# Side-Chain Changes in a Minibinder for an SRPBCC Family Protein

The target is an SRPBCC family protein from Gammaproteobacteria.

Target sequence: MSDYFECTPVGLDFLEQTKNVFKAEEIVKASPEQIFEVFEDAHAWTVWAMPIQKVEWTSPRPFGVGTTRTVSMMGGMDGYEEFIAWEPGKRMAFTFLGCSKDSTDKFLEDYRVTDLGDGSCRVEWHMAMETRGASRHMMFLTRPLMRLANRSMFKKFRKYTEAYAARTSQPEP

Starting binder, the first baseline: RRRRRRRRRRRRRRRGGGGLDDAVDRFEDFLDDNPEAEKVFKKFVKKYNVSEDDALELFAPQLAFAL

Every structure and binding outcome here is a computer prediction; none has been measured in the lab.

## Leucine in place of Ala23, tyrosine in place of Phe30, isoleucine in place of Tyr48

Ala23 and Phe30 sit in the binder's second helix, Tyr48 in its third. The baseline has no dependable predicted placement on the target, so none of the three has a known partner.

Quick sanity check on this triple mutation: gain, loss, or wash?

**Result:** Loss, by prediction. The baseline stays as it was.

The candidate has no dependable placement either, so contacts cannot explain the drop or say which mutation matters.

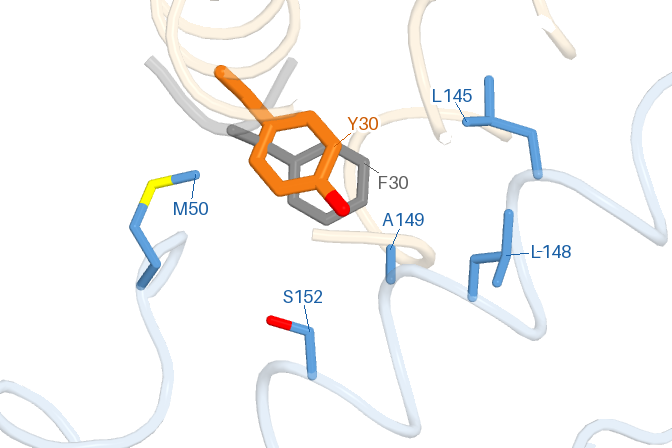
Close-up of tyrosine in place of Phe30, with the old side chain gray, the new one orange, and target residues Met50, Leu145, Leu148, Ala149 and Ser152 blue. Throughout, dashed lines are the polar contacts of just the one model drawn; only those that persist from model to model count as bonds in the text.

## Tyrosine in place of Leu31

Leu31 is also in the second helix, again with no reliable contact to report. The mutation swaps a greasy side chain for a larger aromatic one with a hydroxyl.

Does the Tyr31 variant hold on to the target more tightly?

**Result:** Seemingly not; its predicted grip loosens. The baseline keeps Leu31.

The change stands alone, so the loss belongs to it, but without a trustworthy pose its cause stays open.

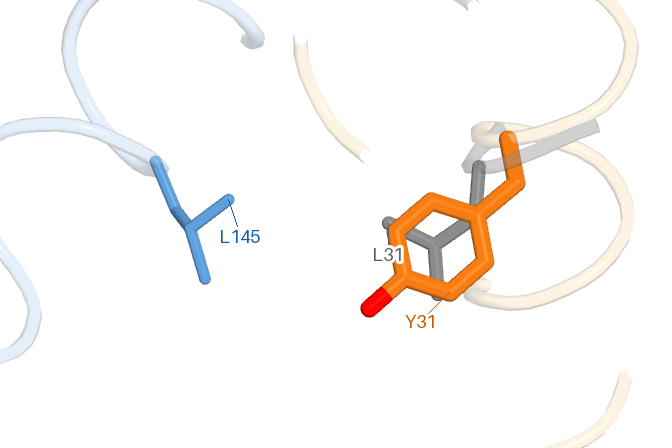
Close-up of tyrosine in place of Leu31, with target residue Leu145.

## Isoleucine in place of Val40

Val40 is in the third helix, its partners still undefined. Isoleucine is slightly larger and just as nonpolar.

Is binding to the target preserved in the Ile40 variant?

**Result:** Yes, essentially preserved, according to the model. With no improvement, Val40 stays in the baseline.

No dependable contacts appear. The close match in size and polarity between the two side chains may be why so little changes.

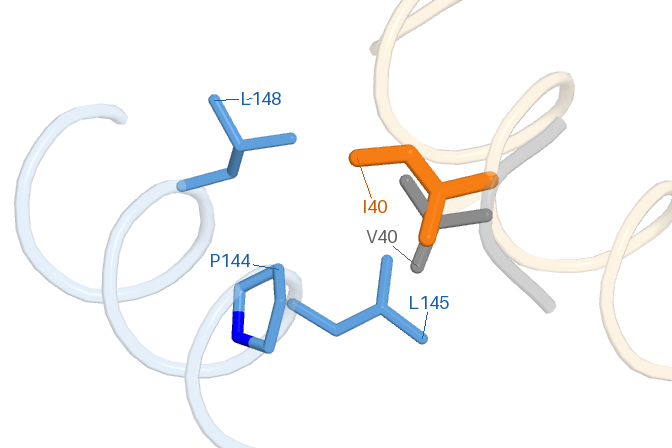
Close-up of isoleucine in place of Val40, with target residues Pro144, Leu145 and Leu148.

## Aspartate in place of Asn34, glutamine in place of Ala64, valine in place of Ala66

Asn34 is in a loop after the second helix; Ala64 and Ala66 are in the tail after the fourth. None has a dependable contact beforehand.

Rate this triple mutation: helps, hurts, or neutral?

**Result:** Predicted to help. All three mutations join the baseline.

The model now offers a usable placement. Val66 nestles against the target's Met127, Met146, Ala149 and Met153. Gln64 lies loosely near Pro51, Met74, Gly75 and Met77, and Asp34 only grazes Leu148. A nonpolar valine plausibly suits its nonpolar neighbors, but this candidate alone cannot divide the credit.

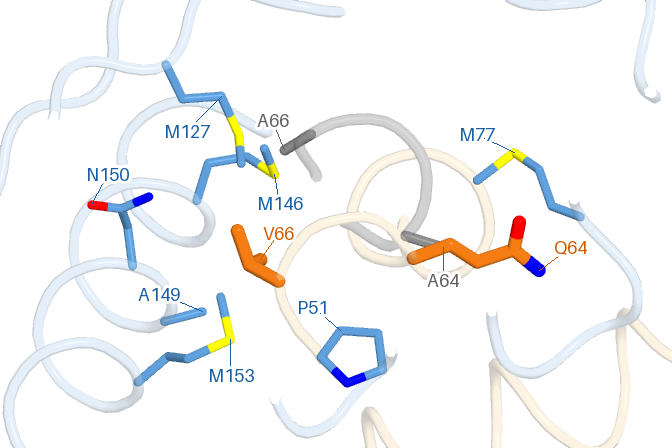
Close-up of valine in place of Ala66 and glutamine in place of Ala64, the old binder laid onto the new pose, with target residues Pro51, Met77, Met127, Met146, Ala149, Asn150 and Met153.

## Alanine in place of Val66

This mutation reverses one of the three just adopted. In the baseline, Val66 touches the target's Met127, Met146, Ala149 and Met153.

Say we engineer Ala66 back into the binder. Gain, loss, or no real change in binding?

**Result:** A predicted loss. Val66 stays.

The dependable placement disappears. Alanine is smaller and probably fills less of the space among those nonpolar residues. Because nothing else changes, this test shows that Val66 itself matters to the prediction.

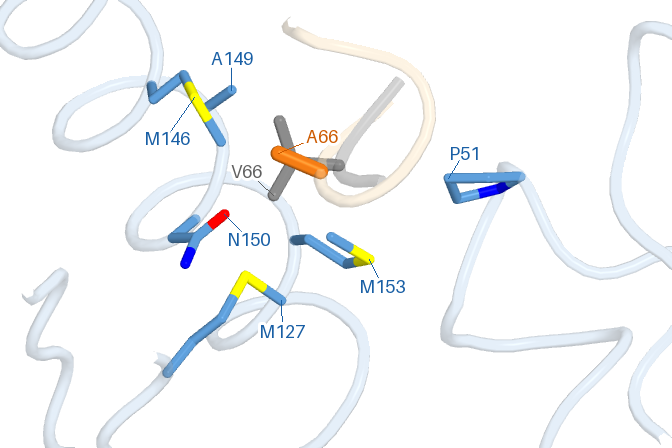
Close-up of alanine in place of Val66, with target residues Pro51, Met127, Met146, Ala149, Asn150 and Met153.

## Phenylalanine in place of Gln62

Gln62, in the fourth helix, rests against the target's Thr142. Phenylalanine is bulkier and has no polar group in its side chain.

With respect to the target, would you kindly let me know whether the Phe62 variant is predicted to be an improvement on the baseline?

**Result:** No, a step backward. Gln62 stays.

The model loses its reliable placement. One likely reason is that polar glutamine suits polar Thr142 better than a greasy ring does.

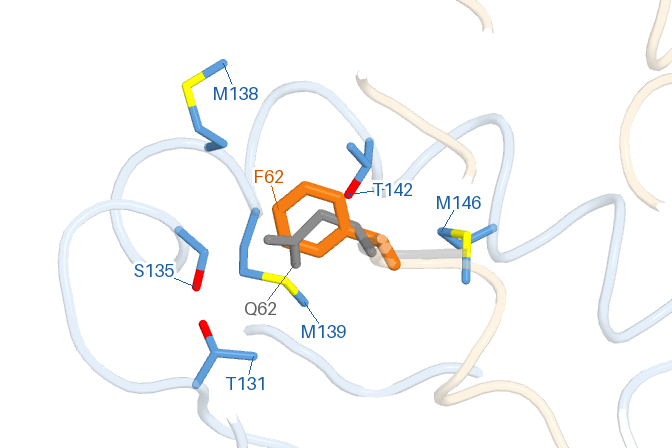
Close-up of phenylalanine in place of Gln62, with target residues Thr131, Ser135, Met138, Met139, Thr142 and Met146.

## Tyrosine in place of Phe65

Phe65, in the binder's tail, sits among the target's Met77, Phe96, Thr104, Phe107, Met127 and Met129. The mutation keeps the ring and adds a hydroxyl.

Quick sanity check on Tyr65: gain, loss, or wash?

**Result:** Gain, as modelled. Tyr65 enters the baseline.

Tyr65 keeps its contacts with Met77, Thr104, Phe107 and Met129, adds Thr131, and gives up Phe96 and Met127. It also forms a hydrogen bond to Thr104, a likely source of the benefit. Elsewhere, the binder's Leu67 now reaches Met50.

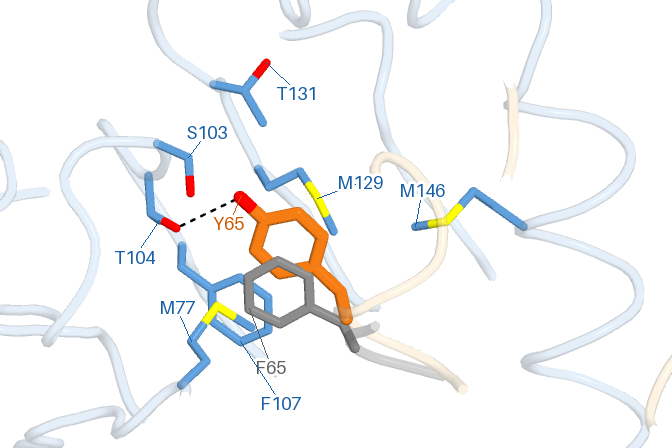
Close-up of tyrosine in place of Phe65, with target residues Met77, Ser103, Thr104, Phe107, Met129, Thr131 and Met146.

## Leucine in place of Ala23

This second-helix mutation returns, now alone and on a baseline with a usable pose. Ala23 makes no lasting contact with the target.

Does the Leu23 variant hold on to the target more tightly?

**Result:** Seemingly yes, in the prediction. Leu23 is carried forward.

Leu23 now rests on the target's Gly75, while Leu67 gives up its contact with Met50. The longer nonpolar side chain probably reaches a surface that alanine leaves uncovered.

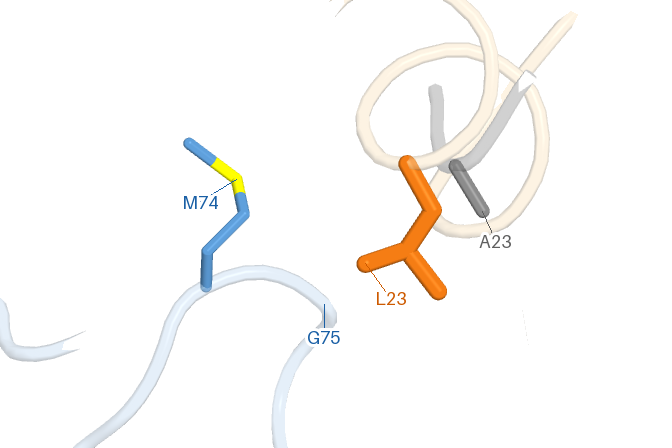
Close-up of leucine in place of Ala23, with target residues Met74 and Gly75.

## Isoleucine in place of Phe27

Phe27, one turn along the second helix from Leu23, presses on the target's Leu145. Isoleucine is still nonpolar but lacks the ring.

Is binding to the target preserved in the Ile27 variant?

**Result:** No, it's reduced, by prediction. Phe27 stays.

Ile27 makes no lasting contact with the target, and the binder's Phe59 loses Leu141. Leu67 picks up Ala149, evidently not enough to compensate. The smaller side chain probably falls short of Leu145.

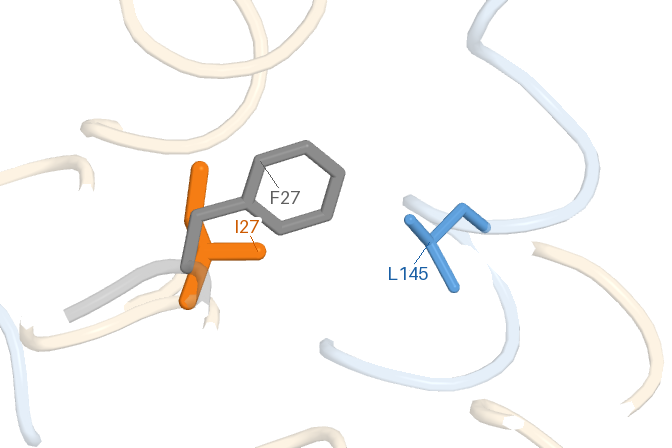
Close-up of isoleucine in place of Phe27, with target residue Leu145.

## Glutamate in place of Asp34, phenylalanine in place of Val40, isoleucine in place of Val66

In the baseline, Asp34 grazes the target's Leu148 and Ser152, Val40 rests on Leu145, and Val66 sits among Met127, Met146, Ala149 and Met153. All three mutations enlarge the side chain.

Rate this triple mutation: helps, hurts, or neutral?

**Result:** Predicted to hurt, and by a wide margin. None is kept.

Yet local contacts grow: Glu34 hydrogen-bonds to Ser152, Phe40 adds Pro144, and Ile66 adds Asn150. Meanwhile Phe59 loses Leu141 and Leu63 loses Leu145. The contact changes do not clearly explain so large a drop, and the mutations cannot be judged separately.

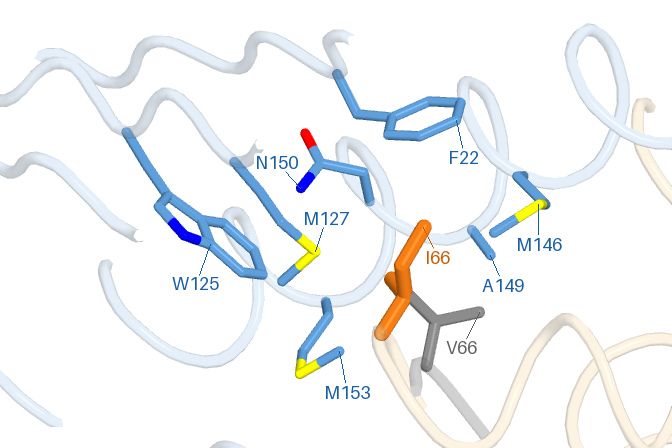
Close-up of isoleucine in place of Val66, with target residues Phe22, Trp125, Met127, Met146, Ala149, Asn150 and Met153.

## Isoleucine in place of Leu23, tryptophan in place of Phe41, lysine in place of Leu67

Leu23 rests on the target's Gly75. Phe41, in the third helix, brushes Leu145, and Leu67, at the end of the tail, lies lightly against Met50 and Pro51.

Say we engineer all three into the binder. Gain, loss, or no real change in binding?

**Result:** A large predicted loss. The baseline is unchanged.

No dependable placement remains. Lysine's charge may sit poorly beside nonpolar Met50 and Pro51, but the other two mutations could be equally responsible.

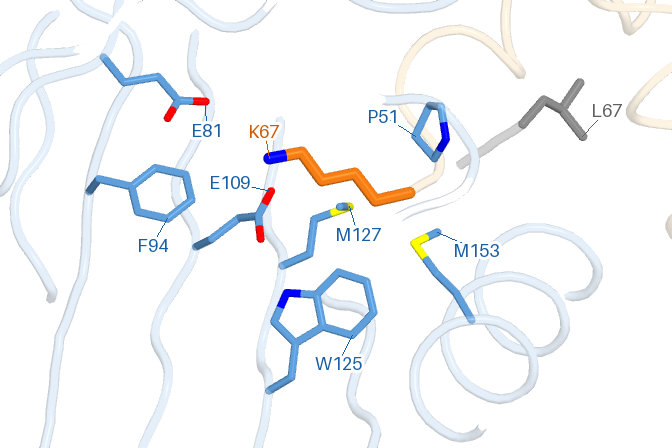
Close-up of lysine in place of Leu67, the variant laid onto the earlier design's pose, with target residues Pro51, Glu81, Phe94, Glu109, Trp125, Met127 and Met153.

## Leucine in place of Phe44, phenylalanine in place of Gln62, alanine in place of Leu63

Phe44, in the third helix, covers the target's Leu141. In the fourth helix, Gln62 touches Ser135 and Thr142, and Leu63 touches Leu145 and Met146.

With respect to the target, would you kindly let me know whether this triple variant is predicted to be an improvement on the baseline?

**Result:** No, a long step backward. All three original residues stay.

Leu44 only skims Leu141 and Leu145, and Ala63 has no lasting contact. Phe62 gains Met139 and Met146, so added contact there does not rescue the candidate. Lost nonpolar bulk at 44 and 63 may contribute, though the shares are unknown.

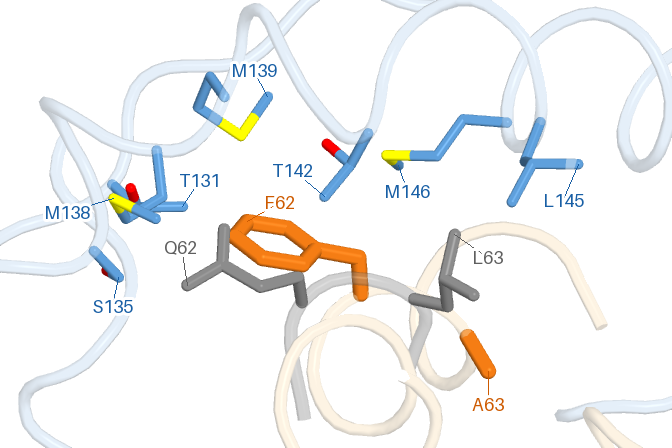
Close-up of phenylalanine in place of Gln62 and alanine in place of Leu63, with target residues Thr131, Ser135, Met138, Met139, Thr142, Leu145 and Met146.

## Tryptophan in place of Leu58, arginine in place of Phe59, lysine in place of Tyr65

Leu58 and Phe59 are in the fourth helix: the first meets the target's Met138, the second Leu141, Thr142 and Leu145. Tyr65 contacts Met77, Phe107, Met129, Thr131 and Met146 and hydrogen-bonds to Thr104.

Quick sanity check on this triple mutation: gain, loss, or wash?

**Result:** Loss, and a large one in the prediction. Nothing is adopted.

The reliable pose is gone. Two mutations put positive charge where the baseline has aromatic rings among mostly nonpolar residues, a plausible but unseparated cause.

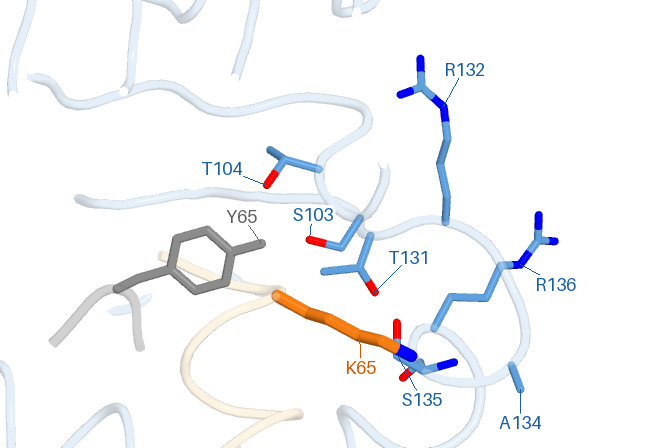
Close-up of lysine in place of Tyr65, the variant laid onto the earlier design's pose, with target residues Ser103, Thr104, Thr131, Arg132, Ala134, Ser135 and Arg136.

## Isoleucine in place of Phe30

Phe30, in the second helix, lies on the target's Leu148 and Ala149. This single mutation removes its ring.

Does the Ile30 variant hold on to the target more tightly?

**Result:** Seemingly not; its predicted grip loosens greatly. Phe30 stays.

The whole pose shifts. Ile30 touches Met50 and Ala149 but not Leu148, and Arg26 loses its hydrogen bond to Met50's backbone. A new salt bridge from the binder's Glu36 to Arg151 does not offset the damage. Isoleucine probably cannot replace the broad aromatic surface.

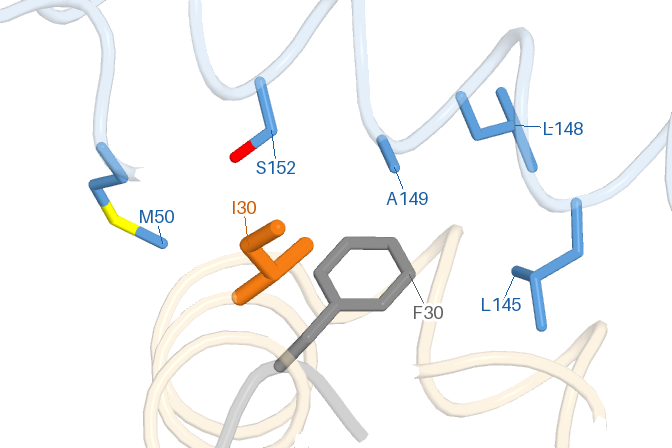
Close-up of isoleucine in place of Phe30, with target residues Met50, Leu145, Leu148, Ala149 and Ser152.

## Lysine in place of Phe41, phenylalanine in place of Tyr48, isoleucine in place of Val66

Phe41 skims the target's Leu145, Tyr48 in the third helix rests on Leu141, and Val66 keeps its place among Met127, Met146, Ala149 and Met153.

Is binding to the target preserved in this triple variant?

**Result:** No, it's strongly reduced, according to the model. The baseline holds.

No trustworthy placement survives. Lysine brings charge close to nonpolar Leu145, which may hurt, but the test cannot single it out.

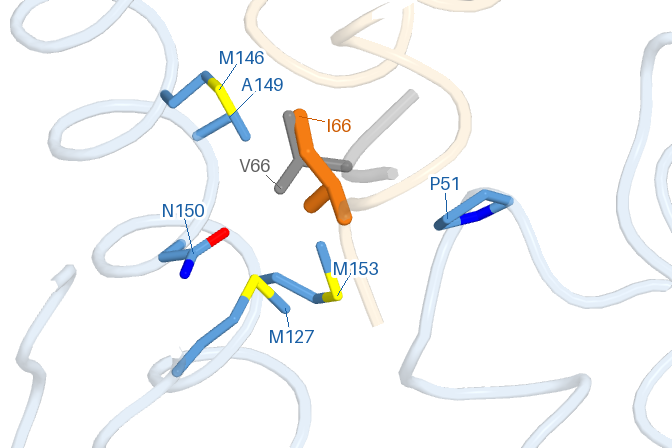
Close-up of isoleucine in place of Val66, with target residues Pro51, Met127, Met146, Ala149, Asn150 and Met153.

## Tyrosine in place of Phe30, methionine in place of Tyr65, methionine in place of Leu67

Phe30 covers Leu148 and Ala149 on the target. Tyr65 combines its nonpolar contacts with the hydrogen bond to Thr104, and Leu67 lightly touches Met50 and Pro51.

Rate this triple mutation: helps, hurts, or neutral?

**Result:** Predicted to hurt badly. None of it is carried forward.

The dependable pose vanishes. Methionine at 65 lacks the hydroxyl and so cannot replace tyrosine's hydrogen bond, one possible contributor among three changes.

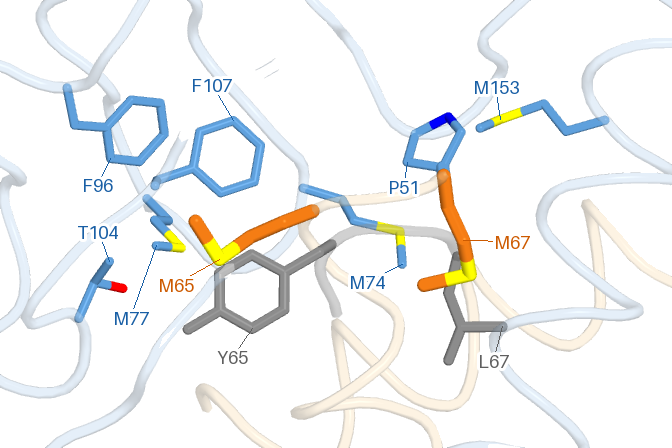
Close-up of methionine in place of Tyr65 and of Leu67, with target residues Pro51, Met74, Met77, Phe96, Thr104, Phe107 and Met153.

## Phenylalanine in place of Leu58

Leu58, in the fourth helix, rests on the target's Met138. The single mutation trades it for a larger, aromatic side chain.

Say we engineer Phe58 into the binder. Gain, loss, or no real change in binding?

**Result:** A predicted gain. Phe58 joins the baseline.

Phe58 keeps Met138 and adds Leu141, so extra nonpolar coverage is the likely reason. Arg26 also packs against Met50, and Leu63 reaches Thr142.

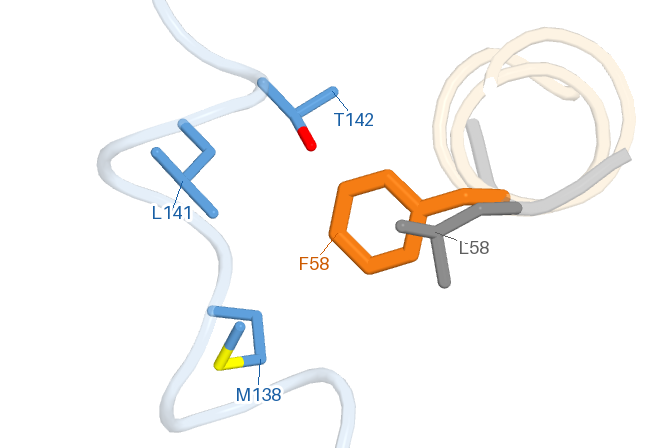
Close-up of phenylalanine in place of Leu58, with target residues Met138, Leu141 and Thr142.

## The best design and what this target wants

The last baseline is the overall best, predicted to be far better than the start. It carries Leu23, Asp34, Phe58, Gln64, Tyr65 and Val66.

Final binder: RRRRRRRRRRRRRRRGGGGLDDLVDRFEDFLDDDPEAEKVFKKFVKKYNVSEDDALEFFAPQLQYVL

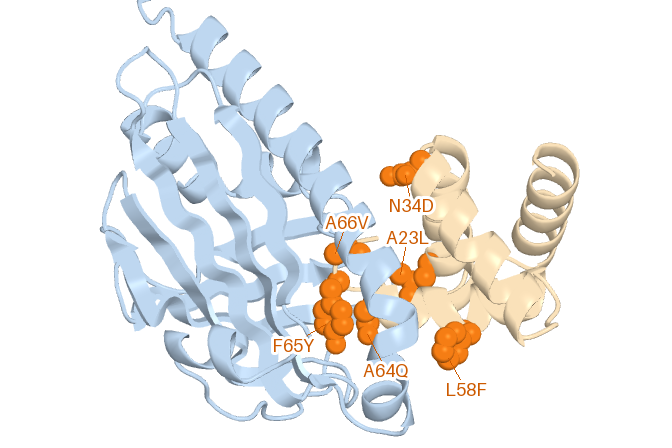
The whole final complex, target pale blue and binder pale orange, with the side chains that differ from the start as orange spheres.

The predictions favor a binder that covers the target's nonpolar helical surface, from Met138 to Met153, and keeps a few polar contacts at its edges. Phenylalanine suits positions 27 and 30, where isoleucine alone weakens the prediction, and position 58, where it improves on leucine. Phe44, Phe59 and Leu63 also cover this surface; their replacements fail only in groups, so their individual value is less certain.

In the tail, Val66 is favored over alanine; isoleucine there appears only in failing combinations. Tyr65 pairs a ring with a hydrogen bond to Thr104 and improves on phenylalanine. Gln62 suits Thr142, and phenylalanine there is best avoided. Leu23 helps near Met74 and Gly75, while Arg26 holds Met50's backbone.

The predictions advise against trimming the aromatic residues at 27 and 30. They also suggest caution about placing positive charge at 41, 59, 65 or 67, though each such change was tested only alongside others.